# Nanobody substitutions against a RelE/ParE family toxin

A tyrosine stood out at this site, sitting on a strand of the target with acidic residues and hydrophobic helix side chains nearby. The target was a type II toxin-antitoxin system RelE/ParE family toxin from Euryarchaeota, and the binder was a 120-residue nanobody.

Target sequence: MGRYNIEYTEIADRHLNIIKRRDGDYLSKIIDKIDFCLGEHLFDHIQQCNKKKLKGKKNTHRLHVQRKYTVFYTISDAEQNTSVVVHMVMDYKTAHKRYSHIDL

Starting nanobody: QGQLVESGGGLVQPGGSLRLSCADAGSLFIIVTMGWYRQAPGKERELVARIANNGITNYADFVKGRFTISRDNAKSTLYLQMNSLKPEDTAMYYCAKSYSWDPGGTKLYWGQGTRVTVSA

Computed backbone of the complex, before any changes:
Amino acid sequence: MGRYNIEYTEIADRHLNIIKRRDGDYLSKIIDKIDFCLGEHLFDHIQQCNKKKLKGKKNTHRLHVQRKYTVFYTISDAEQNTSVVVHMVMDYKTAHKRYSHIDL
Amino acid sequence: QGQLVESGGGLVQPGGSLRLSCADAGSLFIIVTMGWYRQAPGKERELVARIANNGITNYADFVKGRFTISRDNAKSTLYLQMNSLKPEDTAMYYCAKSYSWDPGGTKLYWGQGTRVTVSA
Repeated sequence: MGRYNIEYTEIADRHLNIIKRRDGDYLSKIIDKIDFCLGEHLFDHIQQCNKKKLKGKKNTHRLHVQRKYTVFYTISDAEQNTSVVVHMVMDYKTAHKRYSHIDL
Repeated sequence: QGQLVESGGGLVQPGGSLRLSCADAGSLFIIVTMGWYRQAPGKERELVARIANNGITNYADFVKGRFTISRDNAKSTLYLQMNSLKPEDTAMYYCAKSYSWDPGGTKLYWGQGTRVTVSA
């Protein structure tokens, strides 16, 4: 269990379910990367964790998974608890084209 | 997106037991919070038990240790073991899932229900 709670939206569930069907071996890699980079190391600068806050956005962040998938997430902060909400997961190329349209 | 499908309801005498099941083929089961709710005739739907994806459980006070919620993530199936059943447990039992950690703002996605009747 990681240091930060991770929640998923219905849209993220739909995206991950599509990935499970198309590219099932990769699903575990995505979940493991989310758990490690966001659950354990949310604020750490670790080379394996390609995370970035999107320019010009309040609370929109992305995590790249081996240049094949991109995870879009927000950071929720309530009193003594910080948590992560995973909103979308899409292929790397599609994500890159859509950065300006994503404001979570 | 799959549909939640409940089973295992039926007619049972007071003091008896039933095990309810709920299958969810349409979600990544490992990321959702699952719950059981019930609705007796003329009453509001109420929480019975809830289990988060990490296994943390929450029970309504009226359960008083008689029911046990569990999940099998490999089979994408939620269970409710109901023991020591009482006539007041008579209700339609619904499976539900959610995608948020905050219950106050959480949208619930419902199954069709399975009927439980506890009668002498």

That tyrosine was target Y8. Numbering ran sequentially along each chain, not by an antibody scheme. All structures and outcomes described here were computed predictions, and none came from an experiment. Each step altered the best design so far, called the current lead, and was compared with it. The first lead, the starting nanobody, could not be placed reliably on the target.

## Step 1: S27R and N54S

With S27R in CDR1 and N54S in CDR2, predicted binding was weaker. The pair added a positive charge and shortened a polar side chain, but neither design had a dependable pose, so contacts offered no explanation. The starting design remained the lead.

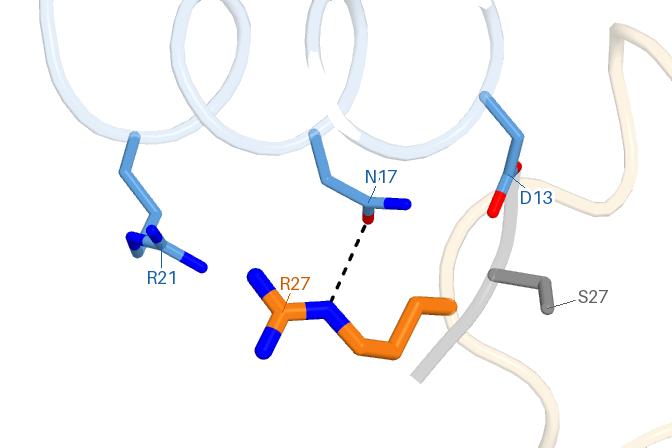
S27R is shown with target D13, N17 and R21, with the old side chain gray, the new one orange and target residues blue. Throughout, dashed lines are the polar contacts of just the one model drawn; the description keeps to bonds found in a majority of the models.

## Step 2: Y99N and W101H

The CDR3 pair Y99N and W101H was predicted to be damaging. Two large aromatic side chains became smaller and more polar. Placement was uncertain before and after, so no particular contact could be blamed, and both substitutions were dropped.

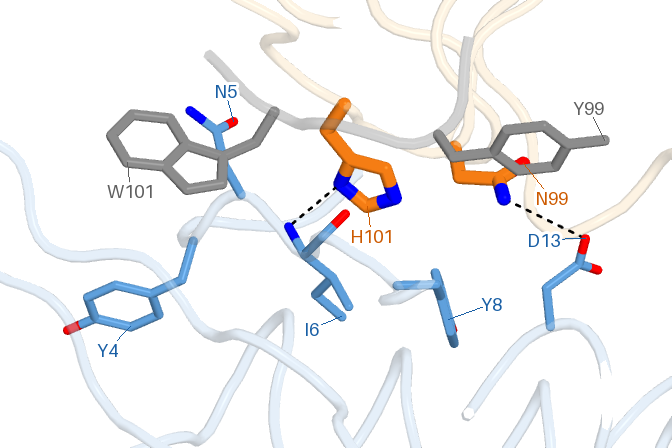
Y99N and W101H appear with target Y4, N5, I6, Y8 and D13, with the old binder laid onto the new pose.

## Step 3: L28R

A nanobody carrying L28R in CDR1 was predicted to bind more weakly. A hydrophobic side chain had become long and charged, but without a trustworthy pose the cause stayed unclear. Leucine was retained.

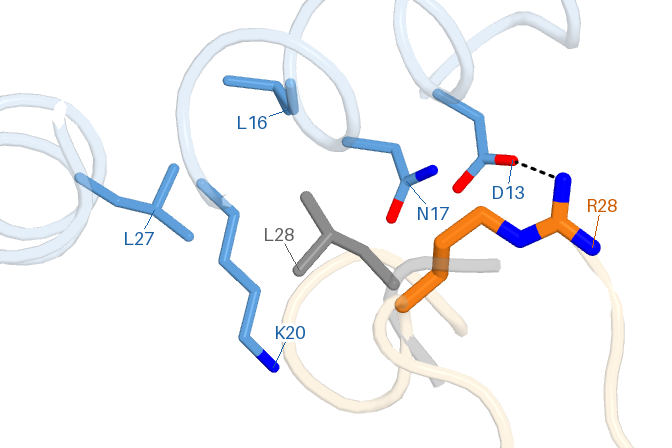
L28R is drawn with target D13, L16, N17, K20 and L27.

## Step 4: M34L and W101I

After M34L in CDR1 and W101I in CDR3, the modelled interaction got far stronger. The nanobody now had a defined pose, yet neither new residue touched the target consistently. The benefit may have come indirectly, through the shape of the loops, and could not be assigned to either substitution alone. Both entered the current lead.

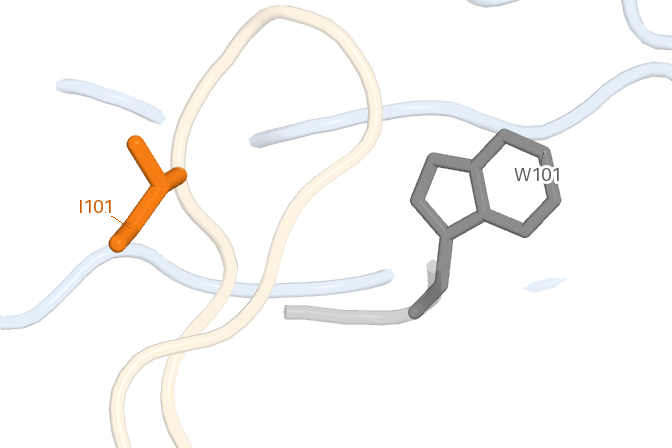
W101I is shown with the old binder laid onto the new pose and no target residue close enough to draw.

## Step 5: S100A

S100A in CDR3 was predicted to be advantageous. Serine had hydrogen-bonded to target E7, whereas alanine simply rested against it. Both touched target V85 and formed a backbone-to-backbone hydrogen bond with target Y8. A small nonpolar group apparently suited this spot beside the strands, perhaps because a hydroxyl must shed water to fit there. A100 was carried forward.

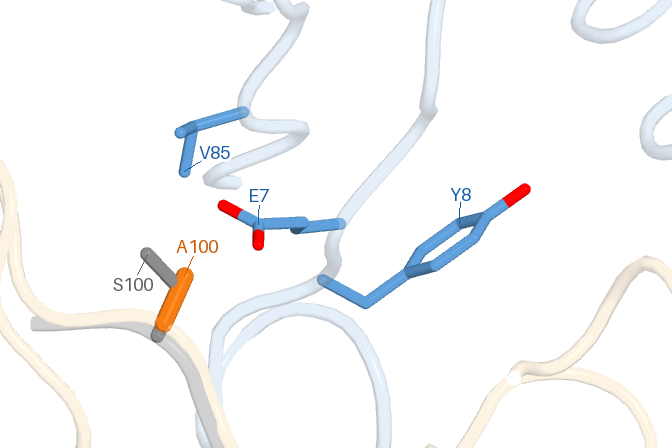
S100A appears with target E7, Y8 and V85.

## Step 6: D102Y

D102Y in CDR3 left predicted binding about the same. Aspartate had hydrogen-bonded to target T74 and H87. Tyrosine lay against both, reached target L104 and hydrogen-bonded to target N59. The new contacts may simply have offset the lost ones, and the current lead kept D102.

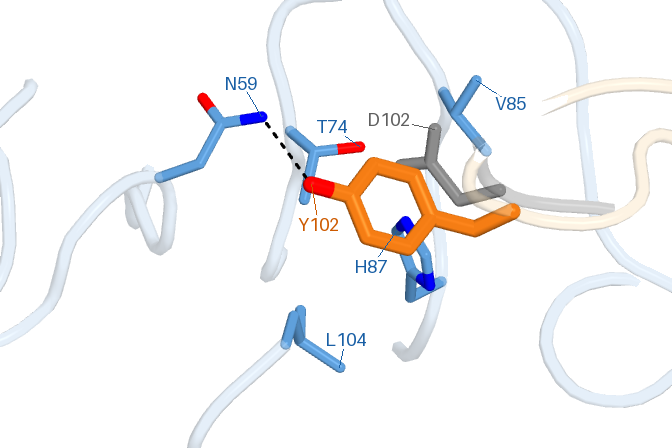
D102Y is drawn with target N59, T74, V85, H87 and L104.

## Step 7: N53I and A100I

Combining N53I in CDR2 with A100I in CDR3 made predicted binding far weaker. Binder position 53 gave up its hydrogen bond to the backbone of target I6 and leaned on target Y8. I100 preserved alanine's contacts, but binder D102 lost its bond to target T74 and its packing against H87. In CDR1, I31 left target L16, while L28 met target K20. The lost backbone bond, crowding at position 100, or both could have been responsible. Neither substitution was kept.

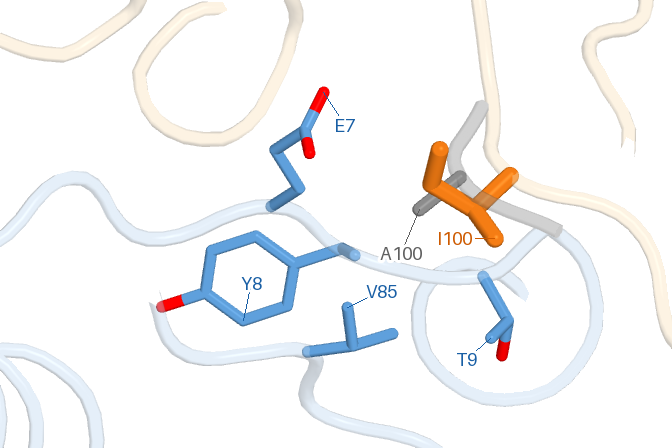
A100I is shown with target E7, Y8, T9 and V85.

## Step 8: G104T

The modelled interaction got weaker with G104T in CDR3. Neither residue made lasting contact with the target, so the interface did not explain the result. Glycine may have allowed a loop shape that branched threonine resisted, and it stayed in the lead.

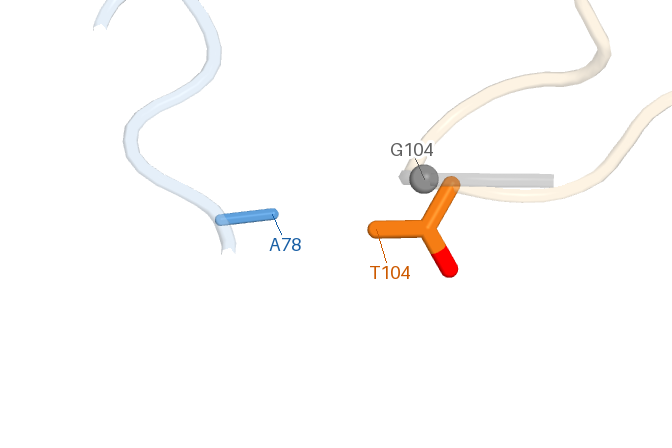
G104T appears with target A78.

## Step 9: P103G

P103G in CDR3 was predicted to be tolerated, with no clear gain or loss. Neither residue engaged the target steadily. Neighboring binder D102 lost its hydrogen bond to target T74 and its packing against H87, which suggested that those contacts contributed little. The current lead was unchanged.

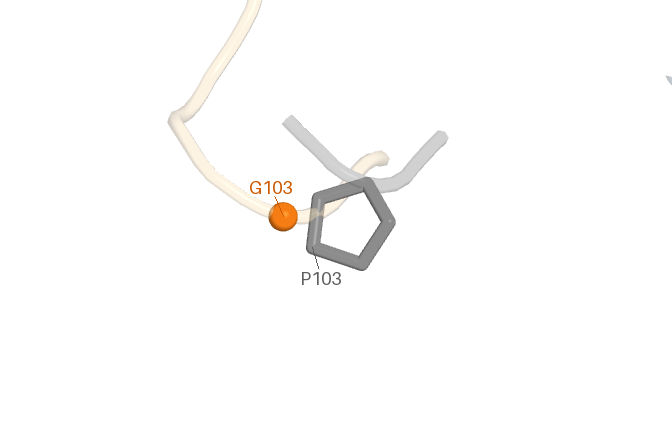
P103G is shown with no target residue near enough to draw.

## Step 10: I31K

With I31K in CDR1, the nanobody was predicted to bind more weakly. The isoleucine had nestled against target Y8, D13 and L16. Lysine touched target Y8 and I31 and formed a salt bridge with target D35.

The pose also shifted: binder S27 hydrogen-bonded to target N17 and binder K97 paired with target D13, while binder L28 left target L27. The added polar contacts apparently did not repay the disturbed hydrophobic packing, and isoleucine stayed.

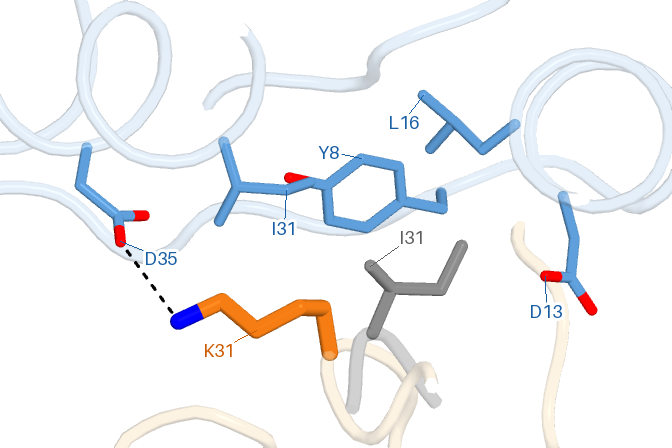
Binder I31K is drawn with target Y8, D13, L16, I31 and D35.

## Step 11: D102N

Predicted binding was essentially unchanged by D102N in CDR3. Asparagine still lay against target H87 but lacked aspartate's hydrogen bonds to T74 and H87. Neither those bonds nor the negative charge seemed essential. The current lead retained D102.

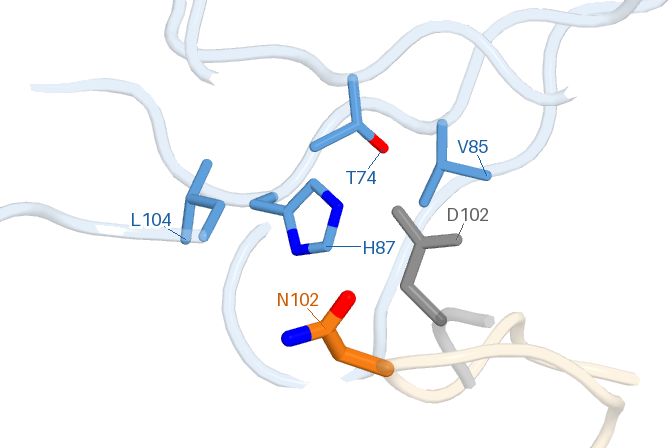
D102N appears with target T74, V85, H87 and L104.

## Step 12: Y99M and D102E

Together, Y99M and D102E in CDR3 were predicted to be severely damaging. Tyrosine had covered target T9, E10 and D13 and hydrogen-bonded to D13. Methionine lost that bond and the T9 contact, although binder A100 now touched T9. E102 had no stable partner on the target. Since position 102 had tolerated other substitutions, losing the tyrosine was the likelier cause, though it was not tested alone. The pair was discarded.

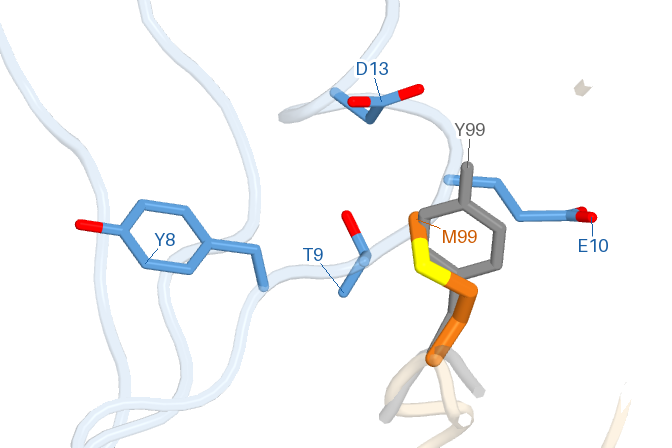
Y99M is shown with target Y8, T9, E10 and D13.

## Step 13: I30R and V32H

The design with I30R and V32H in CDR1 was predicted to bind more tightly. Binder I30 had only grazed target I31, whereas arginine lay against it and formed a salt bridge with target D32. Binder V32 had lacked a steady contact, whereas histidine hydrogen-bonded to target D13.

Nearby, binder T33 gained a hydrogen bond to target E7, L28 reached target N17, and binder I31 exchanged target D13 and L16 for target I31. Binder D102 lost its bond to target T74. Both new side chains plausibly complemented the acidic helix residues, though their contributions were not separated. This design became the current lead.

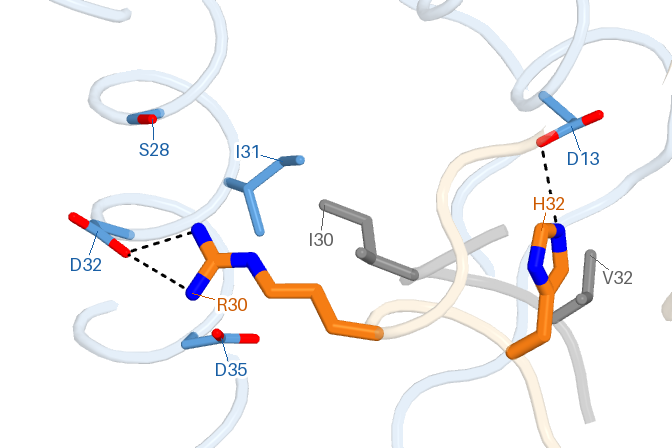
I30R and V32H are drawn with target D13, S28, I31, D32 and D35.

## Step 14: H32L and A100S

H32L in CDR1 and A100S in CDR3 weakened the modelled interaction. Leucine could not replace histidine's hydrogen bond to target D13, while serine kept alanine's contacts with target Y8 and V85. Binder T33 lost its bond to target E7, and K107 its packing against target E10. Gains elsewhere, including a salt bridge from binder R30 to target D35, apparently fell short. Either substitution could have contributed, as alanine had already outperformed serine, and neither was kept.

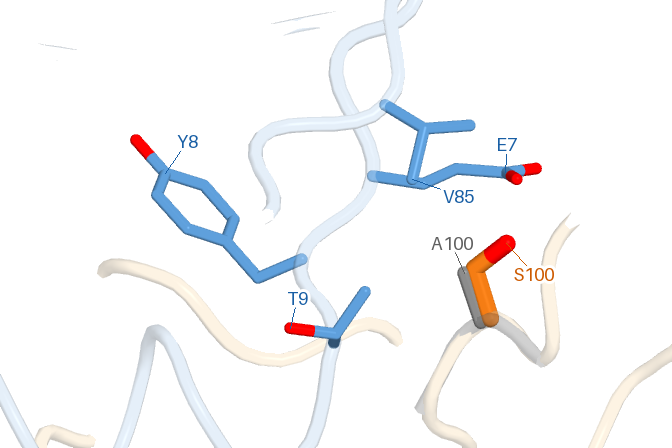
A100S appears with target E7, Y8, T9 and V85.

## Step 15: S98T and Y99K

Predicted binding was weaker after S98T and Y99K in CDR3. Threonine hydrogen-bonded to target E7, which serine had only brushed. Lysine formed salt bridges with target E10 and D13 but lacked tyrosine's contact with T9. Meanwhile, binder K107 lost its salt bridge and packing with E10, and A100 traded target V85 for T9. The lysines may have competed for E10, or the aromatic ring may have mattered more than charge. The current lead stood.

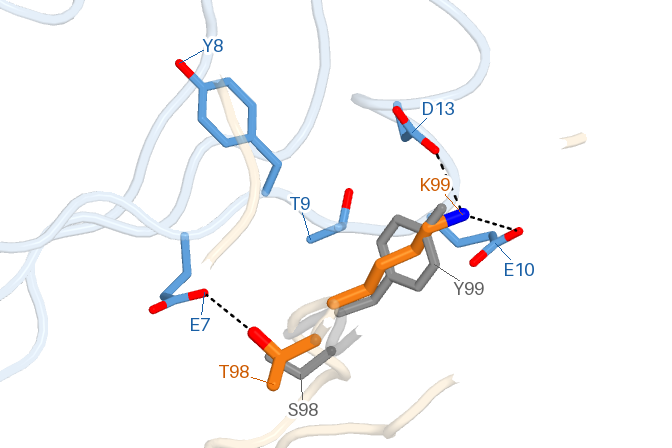
S98T and Y99K are shown with target E7, Y8, T9, E10 and D13.

## Step 16: I31T and D102S

I31T in CDR1 with D102S in CDR3 was predicted to be damaging. Threonine still touched target Y8 and I31, while serine only skimmed target H87, against which aspartate had rested. Binder L28 gained contact with target D13, and R30 a salt bridge with target D35. Given the earlier tolerance at position 102, reduced hydrophobic surface at binder position 31 was a plausible but unproven cause. Both substitutions were dropped.

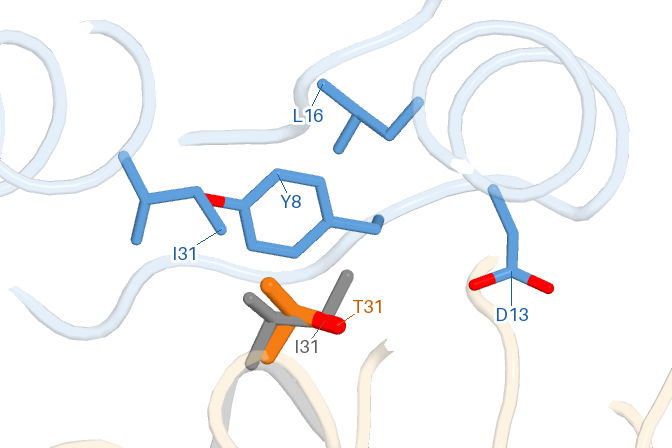
Binder I31T is drawn with target Y8, D13, L16 and I31.

## The final design

The best design came from step 13 and carried I30R, V32H, M34L, S100A and W101I. It was predicted to bind far more tightly than the start, with moderate confidence in the modelled interface.

Final nanobody: QGQLVESGGGLVQPGGSLRLSCADAGSLFRIHTLGWYRQAPGKERELVARIANNGITNYADFVKGRFTISRDNAKSTLYLQMNSLKPEDTAMYYCAKSYAIDPGGTKLYWGQGTRVTVSA

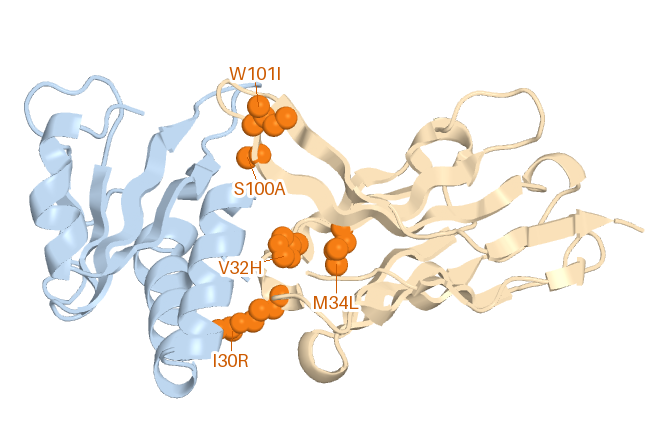
The whole final complex is shown with the target pale blue, the binder pale orange and side chains that differ from the start as orange spheres.

## What this target wanted from a binder

Along the target strand, the predictions favored backbone pairing with Y8 through a small residue at binder position 100, where alanine also touched target V85. Polar binder residues supported this arrangement, with N53 hydrogen-bonding to the backbone of target I6 and T33 to target E7.

At the acidic residues, the favored design set binder Y99 across target T9, E10 and D13. Binder H32 also hydrogen-bonded to D13, K107 and Y109 engaged E10, and R30 paired with target D32. Hydrophobic side chains were preferred at binder L28, against target L16 and N17, and at binder I31, against target Y8 and I31. Binder L34 and I101 arrived together with the largest gain despite making no steady contact, while positions 102 and 103 allowed some variation.

The predictions disfavored a positive charge at binder position 28 or 31 and threonine in place of G104. On the less direct evidence of paired substitutions, they also disfavored replacing Y99, or enlarging A100 while removing N53. Extra salt bridges did not improve predicted binding when they came at the cost of existing packing.